The target was the RNA polymerase sigma-70 region 4 domain-containing protein.

Target sequence: MTRWSHDVPRWPSGLRDDTPLPYAAWRVLDLVDGKRTLAQIAAHLDLAQEDVERALEQAQSWLGRALRREQPVTEAVLDNVTQALVSVVGPIGEFLIDDALDQVGEGATLSALLGAVAPELDEAHLHQFVRQLRTRRLA

Starting minibinder sequence: MDFDELKDAMEMAESRALRLEERGFSDEEIEERVKKMLSRYYSPRIAELALAYYRYVFGRRRRR

This is the structural model for those sequences.
Amino acid sequence: MTRWSHDVPRWPSGLRDDTPLPYAAWRVLDLVDGKRTLAQIAAHLDLAQEDVERALEQAQSWLGRALRREQPVTEAVLDNVTQALVSVVGPIGEFLIDDALDQVGEGATLSALLGAVAPELDEAHLHQFVRQLRTRRLA
Amino acid sequence: MDFDELKDAMEMAESRALRLEERGFSDEEIEERVKKMLSRYYSPRIAELALAYYRYVFGRRRRR
């Protein structure tokens, strides 16, 4: 997030008090009130403005991941997750997804579904699956 | 088990605990809120393991 020193950052959409973010990001976000500039936040925390900008960039990345983890498994999300898994393990991936859905229920979050699938994969396949999910902006 | 996801969960538990400690919450209140955050954002298995690790590591650090 490249910003000028007079920019006034805003509370990101979807951010919760319990959103899982690195501590450095939370130090900055706790001072974001729609009035303080980046320079004022940096001065308040005794940080270089570059460190504040880096922390906000980090926050956006983690927030995106948190929001994707919270999303309910819609038909479109399920189709994409299934395609990602099939691309890694082949057609057995459809069975693994069906089994995971039976385990967690149709109203489950993406995080719950992925938690049910992950134990069925060896380490190499799991790394490939996570990479596919990130390419598809699902995790 | 996805060790990268577990590592993430443990780091985020630390982050939440430090932030709550600054806000003056007791050790018991912090642990409950860390547990709640982990349950919301991580699978049940990861949340359980991260909380167990948190209790082992961070319960000892909050002596002040």

All structures described here were computed models, and every binding outcome was a prediction drawn from them rather than a measurement.

## Round 1: D2L and M37I

The binder changes D2L and M37I scored far below the starting design, which served as the first reference. Binder D2 had rested against target L126, and M37, in helix 2, against target D18. The variant could not be placed reliably, so neither change could be singled out.

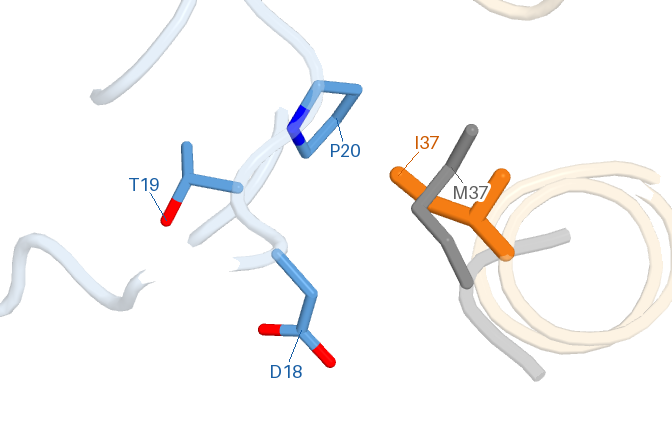
M37I beside target D18, T19 and P20, with the old side chain gray, the new one orange and target residues blue. Only one of the repeated predictions is pictured each time, with dashes for its possible hydrogen bonds; the discussion ignores those that don't recur across predictions.

## Round 2: D8Y and Y41G

Together, D8Y and Y41G were predicted to destabilize the complex severely. Binder D8 had formed a salt bridge with target R65, while Y41 had hydrogen-bonded to target R16 and D18 and lain against T19, P20, A66 and E70. No dependable pose emerged, plausibly because a charge and a well-connected ring were removed at once.

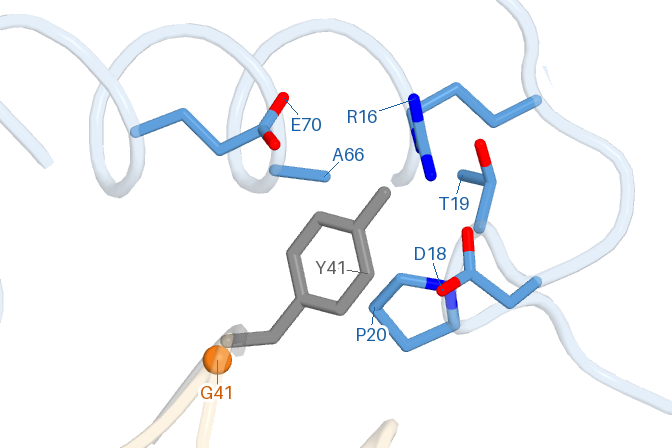
Y41G laid onto the earlier pose, near target R16, D18, P20 and A66.

## Round 3: S15N and R16E

The variant carrying S15N and R16E greatly underperformed in silico. In binder helix 1, S15 had hydrogen-bonded to the target backbone at L21 and Y23, and R16 had paired with target D17. Asparagine may have been too bulky, and glutamate faced an acidic loop, but no reliable pose was available to check either idea.

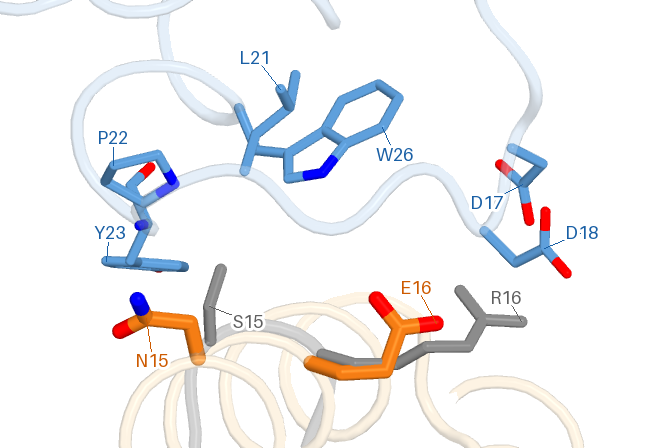
S15N and R16E laid onto the earlier pose, near target D17, D18, L21 and Y23.

## Round 4: R16K and L18M

With R16K and L18M, the design was predicted to bind worse. Lysine kept the hydrogen bond to the backbone of target D17 but lost the salt bridge and the contact with target D18. Methionine touched target Y23 as leucine had. The visible losses lay at binder position 16, although that did not establish the cause.

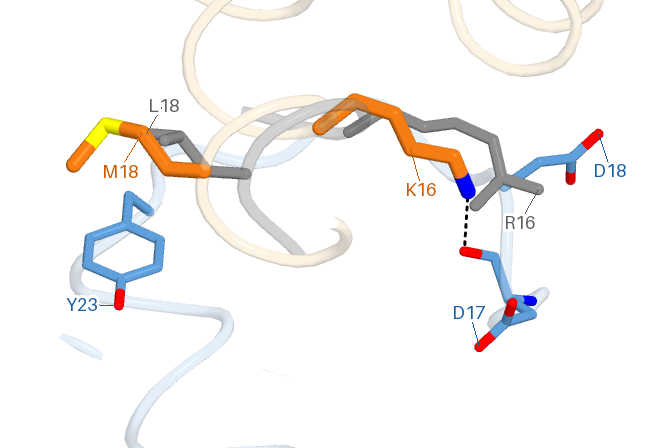
R16K and L18M with target D17, D18 and Y23.

## Round 5: R16P and R40K

Combining R16P with R40K was predicted to diminish binding sharply. Binder R16 had engaged target D17, and binder R40 had formed a salt bridge with target E70. The new arrangement was uncertain, but proline, which lacks a backbone amide hydrogen, may have distorted helix 1.

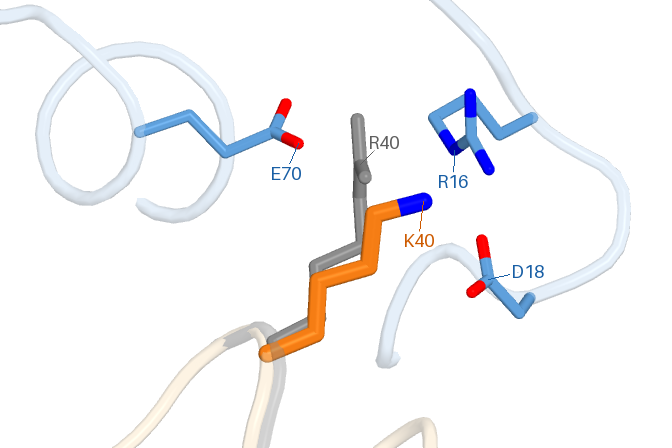
R40K laid onto the earlier pose, near target R16, D18 and E70.

## Round 6: M12K and R19N

M12K with R19N scored far below the reference. Binder M12 had occupied a nonpolar patch of target P20, L21, P22 and W62, while R19 had bridged target D17 and D30 and leaned on W26. A charge on that patch or the loss of those bridges could have been responsible, though the model gave no trustworthy placement.

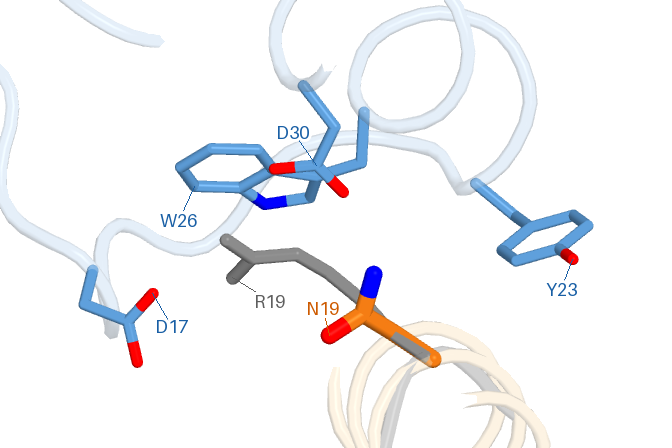
R19N laid onto the earlier pose, near target D17, W26 and D30.

## Round 7: R19L and R40D

R19L and R40D were predicted to destabilize the complex greatly, leaving the starting design as the reference. Leucine could not reproduce the salt bridges to target D17 and D30, and aspartate reversed the charge that had paired with target E70. Poorer charge matching was a reasonable inference, but the pose again remained unresolved.

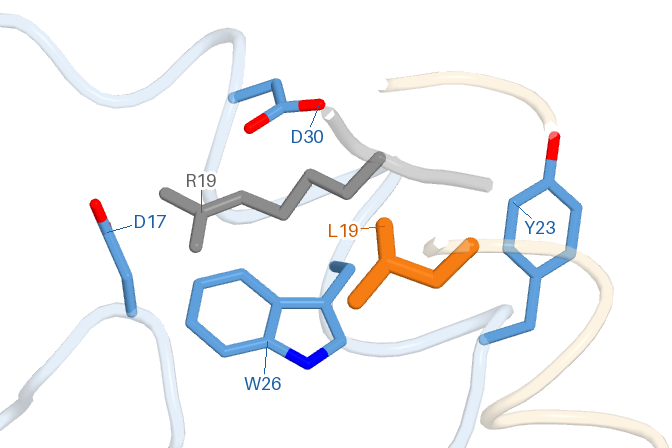
R19L with target D17, Y23, W26 and D30.

## Round 8: M12A and S39A

The design with M12A and S39A was predicted to bind better and became the reference. Binder A12 touched only P20 of the target's nonpolar patch, and A39 grazed target Q71, where serine had made no lasting contact. Binder E5 and E11 now reached target R69 and W62, respectively, although binder R33 approached the like-charged target R137. A smaller residue 12 may have let helix 1 settle closer, but the two changes were never separated.

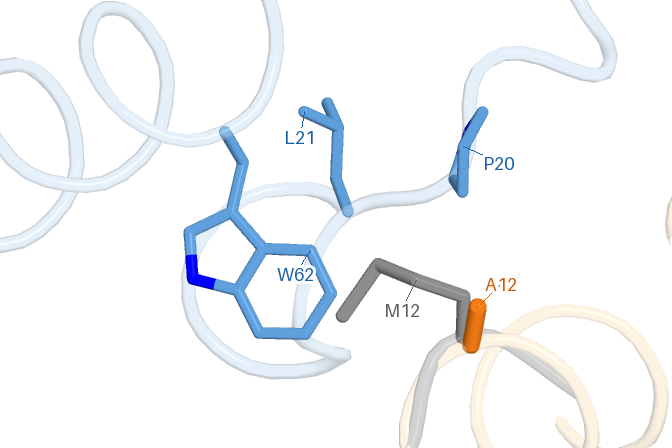
M12A near target P20, L21 and W62, with the old binder laid onto the new pose.

## Round 9: D8E and S15G

D8E and S15G scored level with the reference and were not kept. Glutamate preserved the salt bridges that binder D8 by then made with target R65 and R69. Glycine gave up the hydrogen bonds to the target backbone, but the pose shifted and new contacts, including a salt bridge from binder E5 to target R69, perhaps compensated.

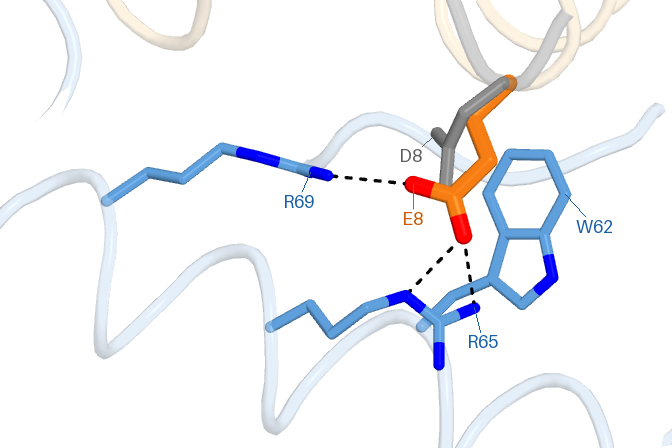
D8E near target W62, R65 and R69, with the old binder laid onto the new pose.

## Round 10: K36E and Y42F

K36E and Y42F were predicted to boost binding, and both joined the reference. Binder K36, in helix 2, had lacked a steady partner, whereas glutamate formed a salt bridge with target R137. In the following loop, phenylalanine retained tyrosine's contacts with target P20 and R69. The new charge pair offered a plausible explanation, though a contribution from Y42F could not be excluded.

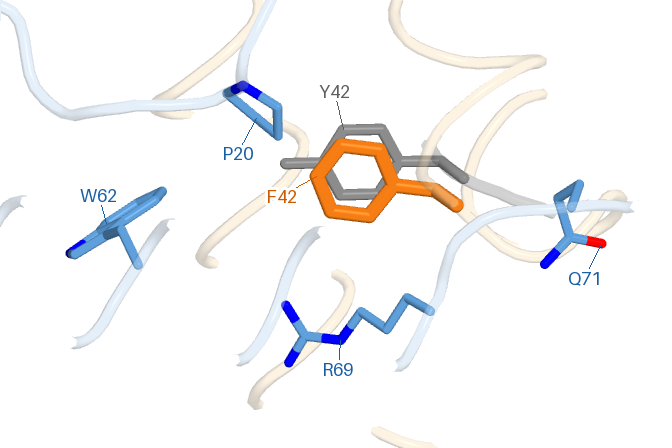
Y42F with target P20, W62, R69 and Q71.

## Round 11: E36D and R40I

Predicted binding was essentially unchanged by E36D and R40I, so the reference stood. The shorter acid still reached target R137. Isoleucine lost a salt bridge with target D18 but avoided the like charge of target R16, touched target E70 and kept the backbone hydrogen bond to target Q71. These effects may have cancelled.

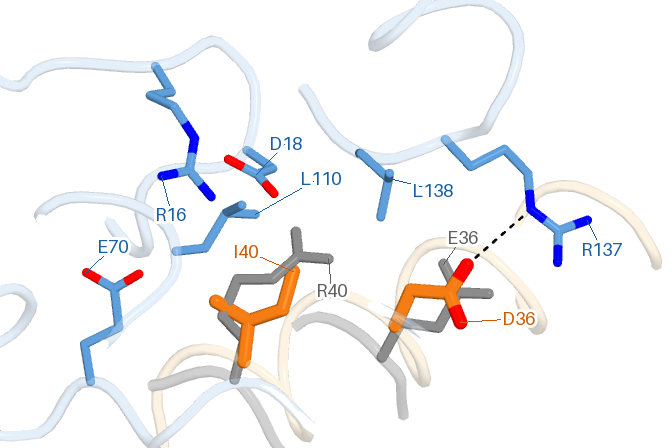
R40I and E36D with target R16, D18, E70 and R137.

## Round 12: D8E and R16E

D8E with R16E performed on a par with the reference in silico and was set aside. Binder E8 again held target R65 and R69. Binder E16 only brushed target D17 and D18, losing arginine's hydrogen bond and salt bridge. Those bonds thus seemed dispensable in this background, which cautioned against blaming position 16 alone in rounds 3 and 4.

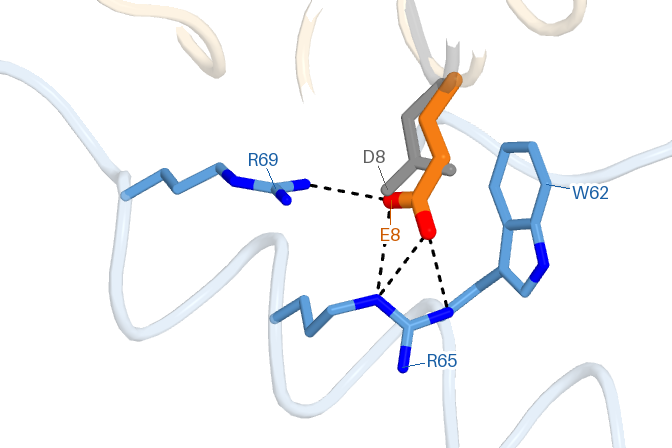
D8E with target W62, R65 and R69.

## Round 13: R19P and E36R

The pair R19P and E36R scored below the reference. Proline kept only a contact with target Y23, and the neighboring binder R16 and R23 also lost their salt bridges to target D17, consistent with a disturbed helix. At binder position 36, a like charge replaced the attraction to target R137. Either change could have contributed.

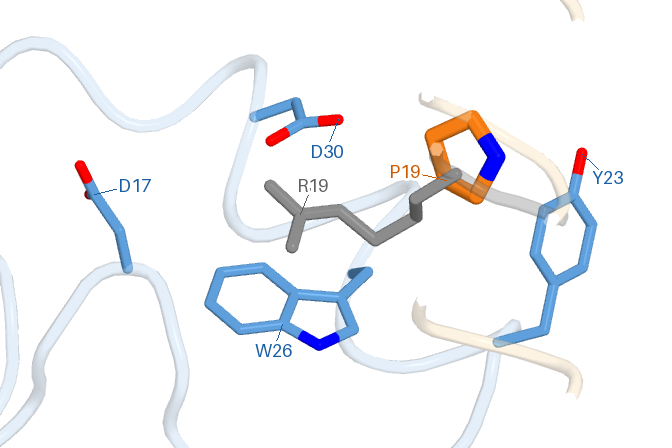
R19P with target D17, Y23, W26 and D30.

## Round 14: A12R and E32N

With A12R and E32N, the design was predicted to bind far worse. Arginine covered the target's nonpolar patch and hydrogen-bonded to the backbone of P20, yet the pose shifted. Binder E5 and D8 lost interactions with target R69, and binder E11 left target W62. Asparagine gave up only a faint contact with target R137. As in round 8, a long residue 12 appeared to cost contacts elsewhere along the helix.

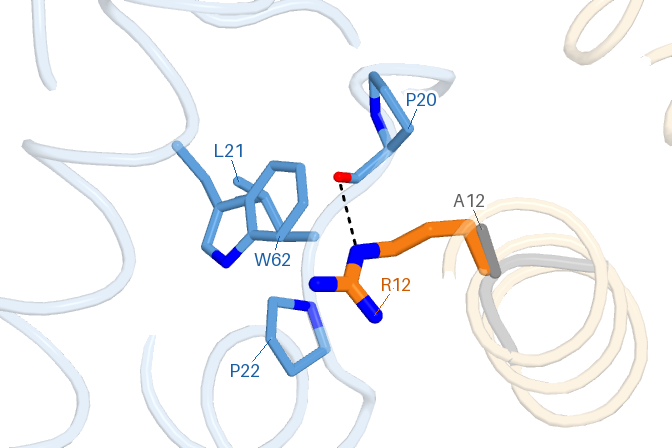
A12R near target P20, L21, P22 and W62, with the old binder laid onto the new pose.

## Round 15: S15A and E36Y

S15A and E36Y underperformed in silico by a wide margin. Alanine still touched target P22 and Y23 but had no hydroxyl for the backbone hydrogen bonds. Tyrosine abandoned target R137 and scarcely reached target D18, while binder R40 exchanged its bonds with target D18 and Q71 for one with E70. The polar losses apparently went largely uncompensated.

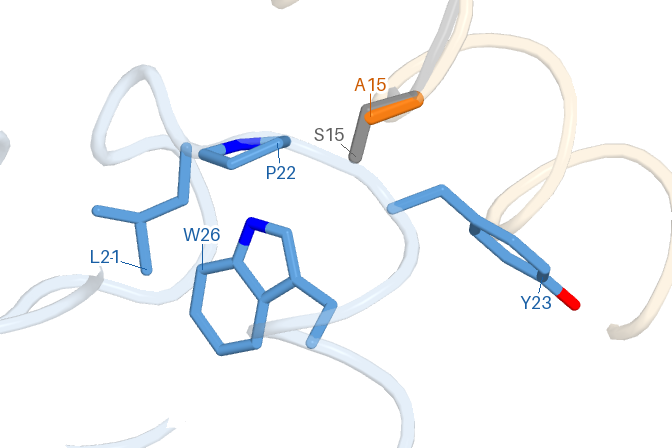
S15A near target L21, P22 and Y23, with the old binder laid onto the new pose.

## Round 16: R19H and E36W

R19H and E36W scored about the same as the reference and were not adopted. Histidine lay against target W26 and hydrogen-bonded to D30, but the binder's salt bridges to target D17 disappeared. Tryptophan traded target R137 for a hydrogen bond to target D18 and nonpolar contacts with V77, L110 and L138, which may have offset the losses.

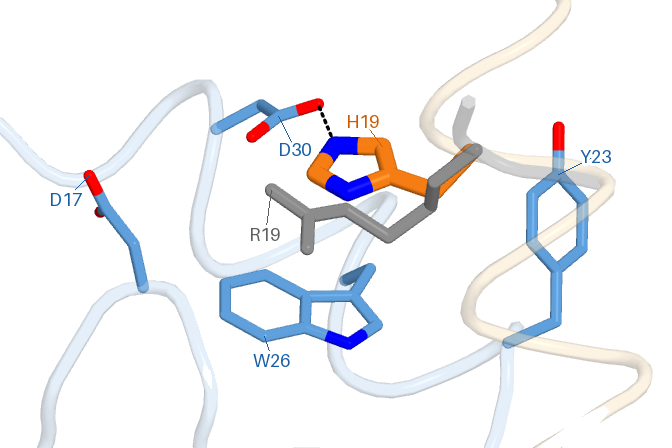
R19H with target D17, Y23, W26 and D30.

## Round 17: R16A and Y41R

R16A and Y41R were predicted to diminish binding drastically. Alanine could not pair with target D17, and arginine replaced the ring that had bonded to target R16 and D18. No credible pose was found. Since binder position 16 had tolerated glutamate, suspicion fell on the loss of Y41, though that change was never tested alone.

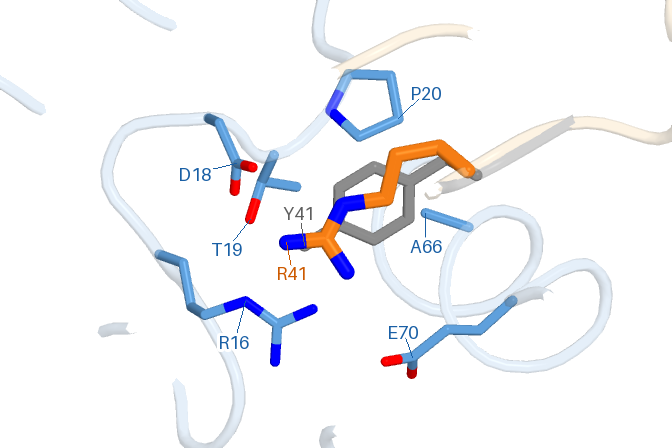
Y41R laid onto the earlier pose, near target R16, D18, P20 and A66.

## The resulting design

The best design was the reference from round 10, which carried M12A, K36E, S39A and Y42F. It scored far above the start, with a confidently modeled interface.

Final sequence: MDFDELKDAMEAAESRALRLEERGFSDEEIEERVKEMLARYFSPRIAELALAYYRYVFGRRRRR

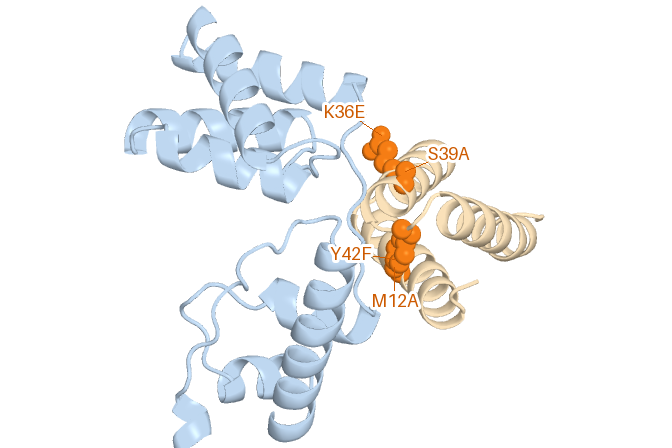
The final complex, with the target pale blue, the binder pale orange and the changed side chains as orange spheres.

Because changes came in pairs, preferences at single positions remained inferences. Along binder helix 1, the predictions favored an acid at 8 for target R65 and R69, a small residue at 12 against target P20, serine at 15 for the target backbone, and arginine at 19 for target D17, W26 and D30. Glycine at 15 and histidine at 19 were tolerated alongside new contacts elsewhere.

Further along the binder, they favored an acid at 36 facing target R137, with tryptophan a possible alternative, tyrosine at 41 on the target's R16–P20 loop, and an aromatic ring at 42. Positions 16 and 40 accepted some substitution. The predictions argued against long side chains at 12, proline in helix 1, positive charge at 36, replacing Y41, and removing the polar bonds at 15 or 19 without compensation.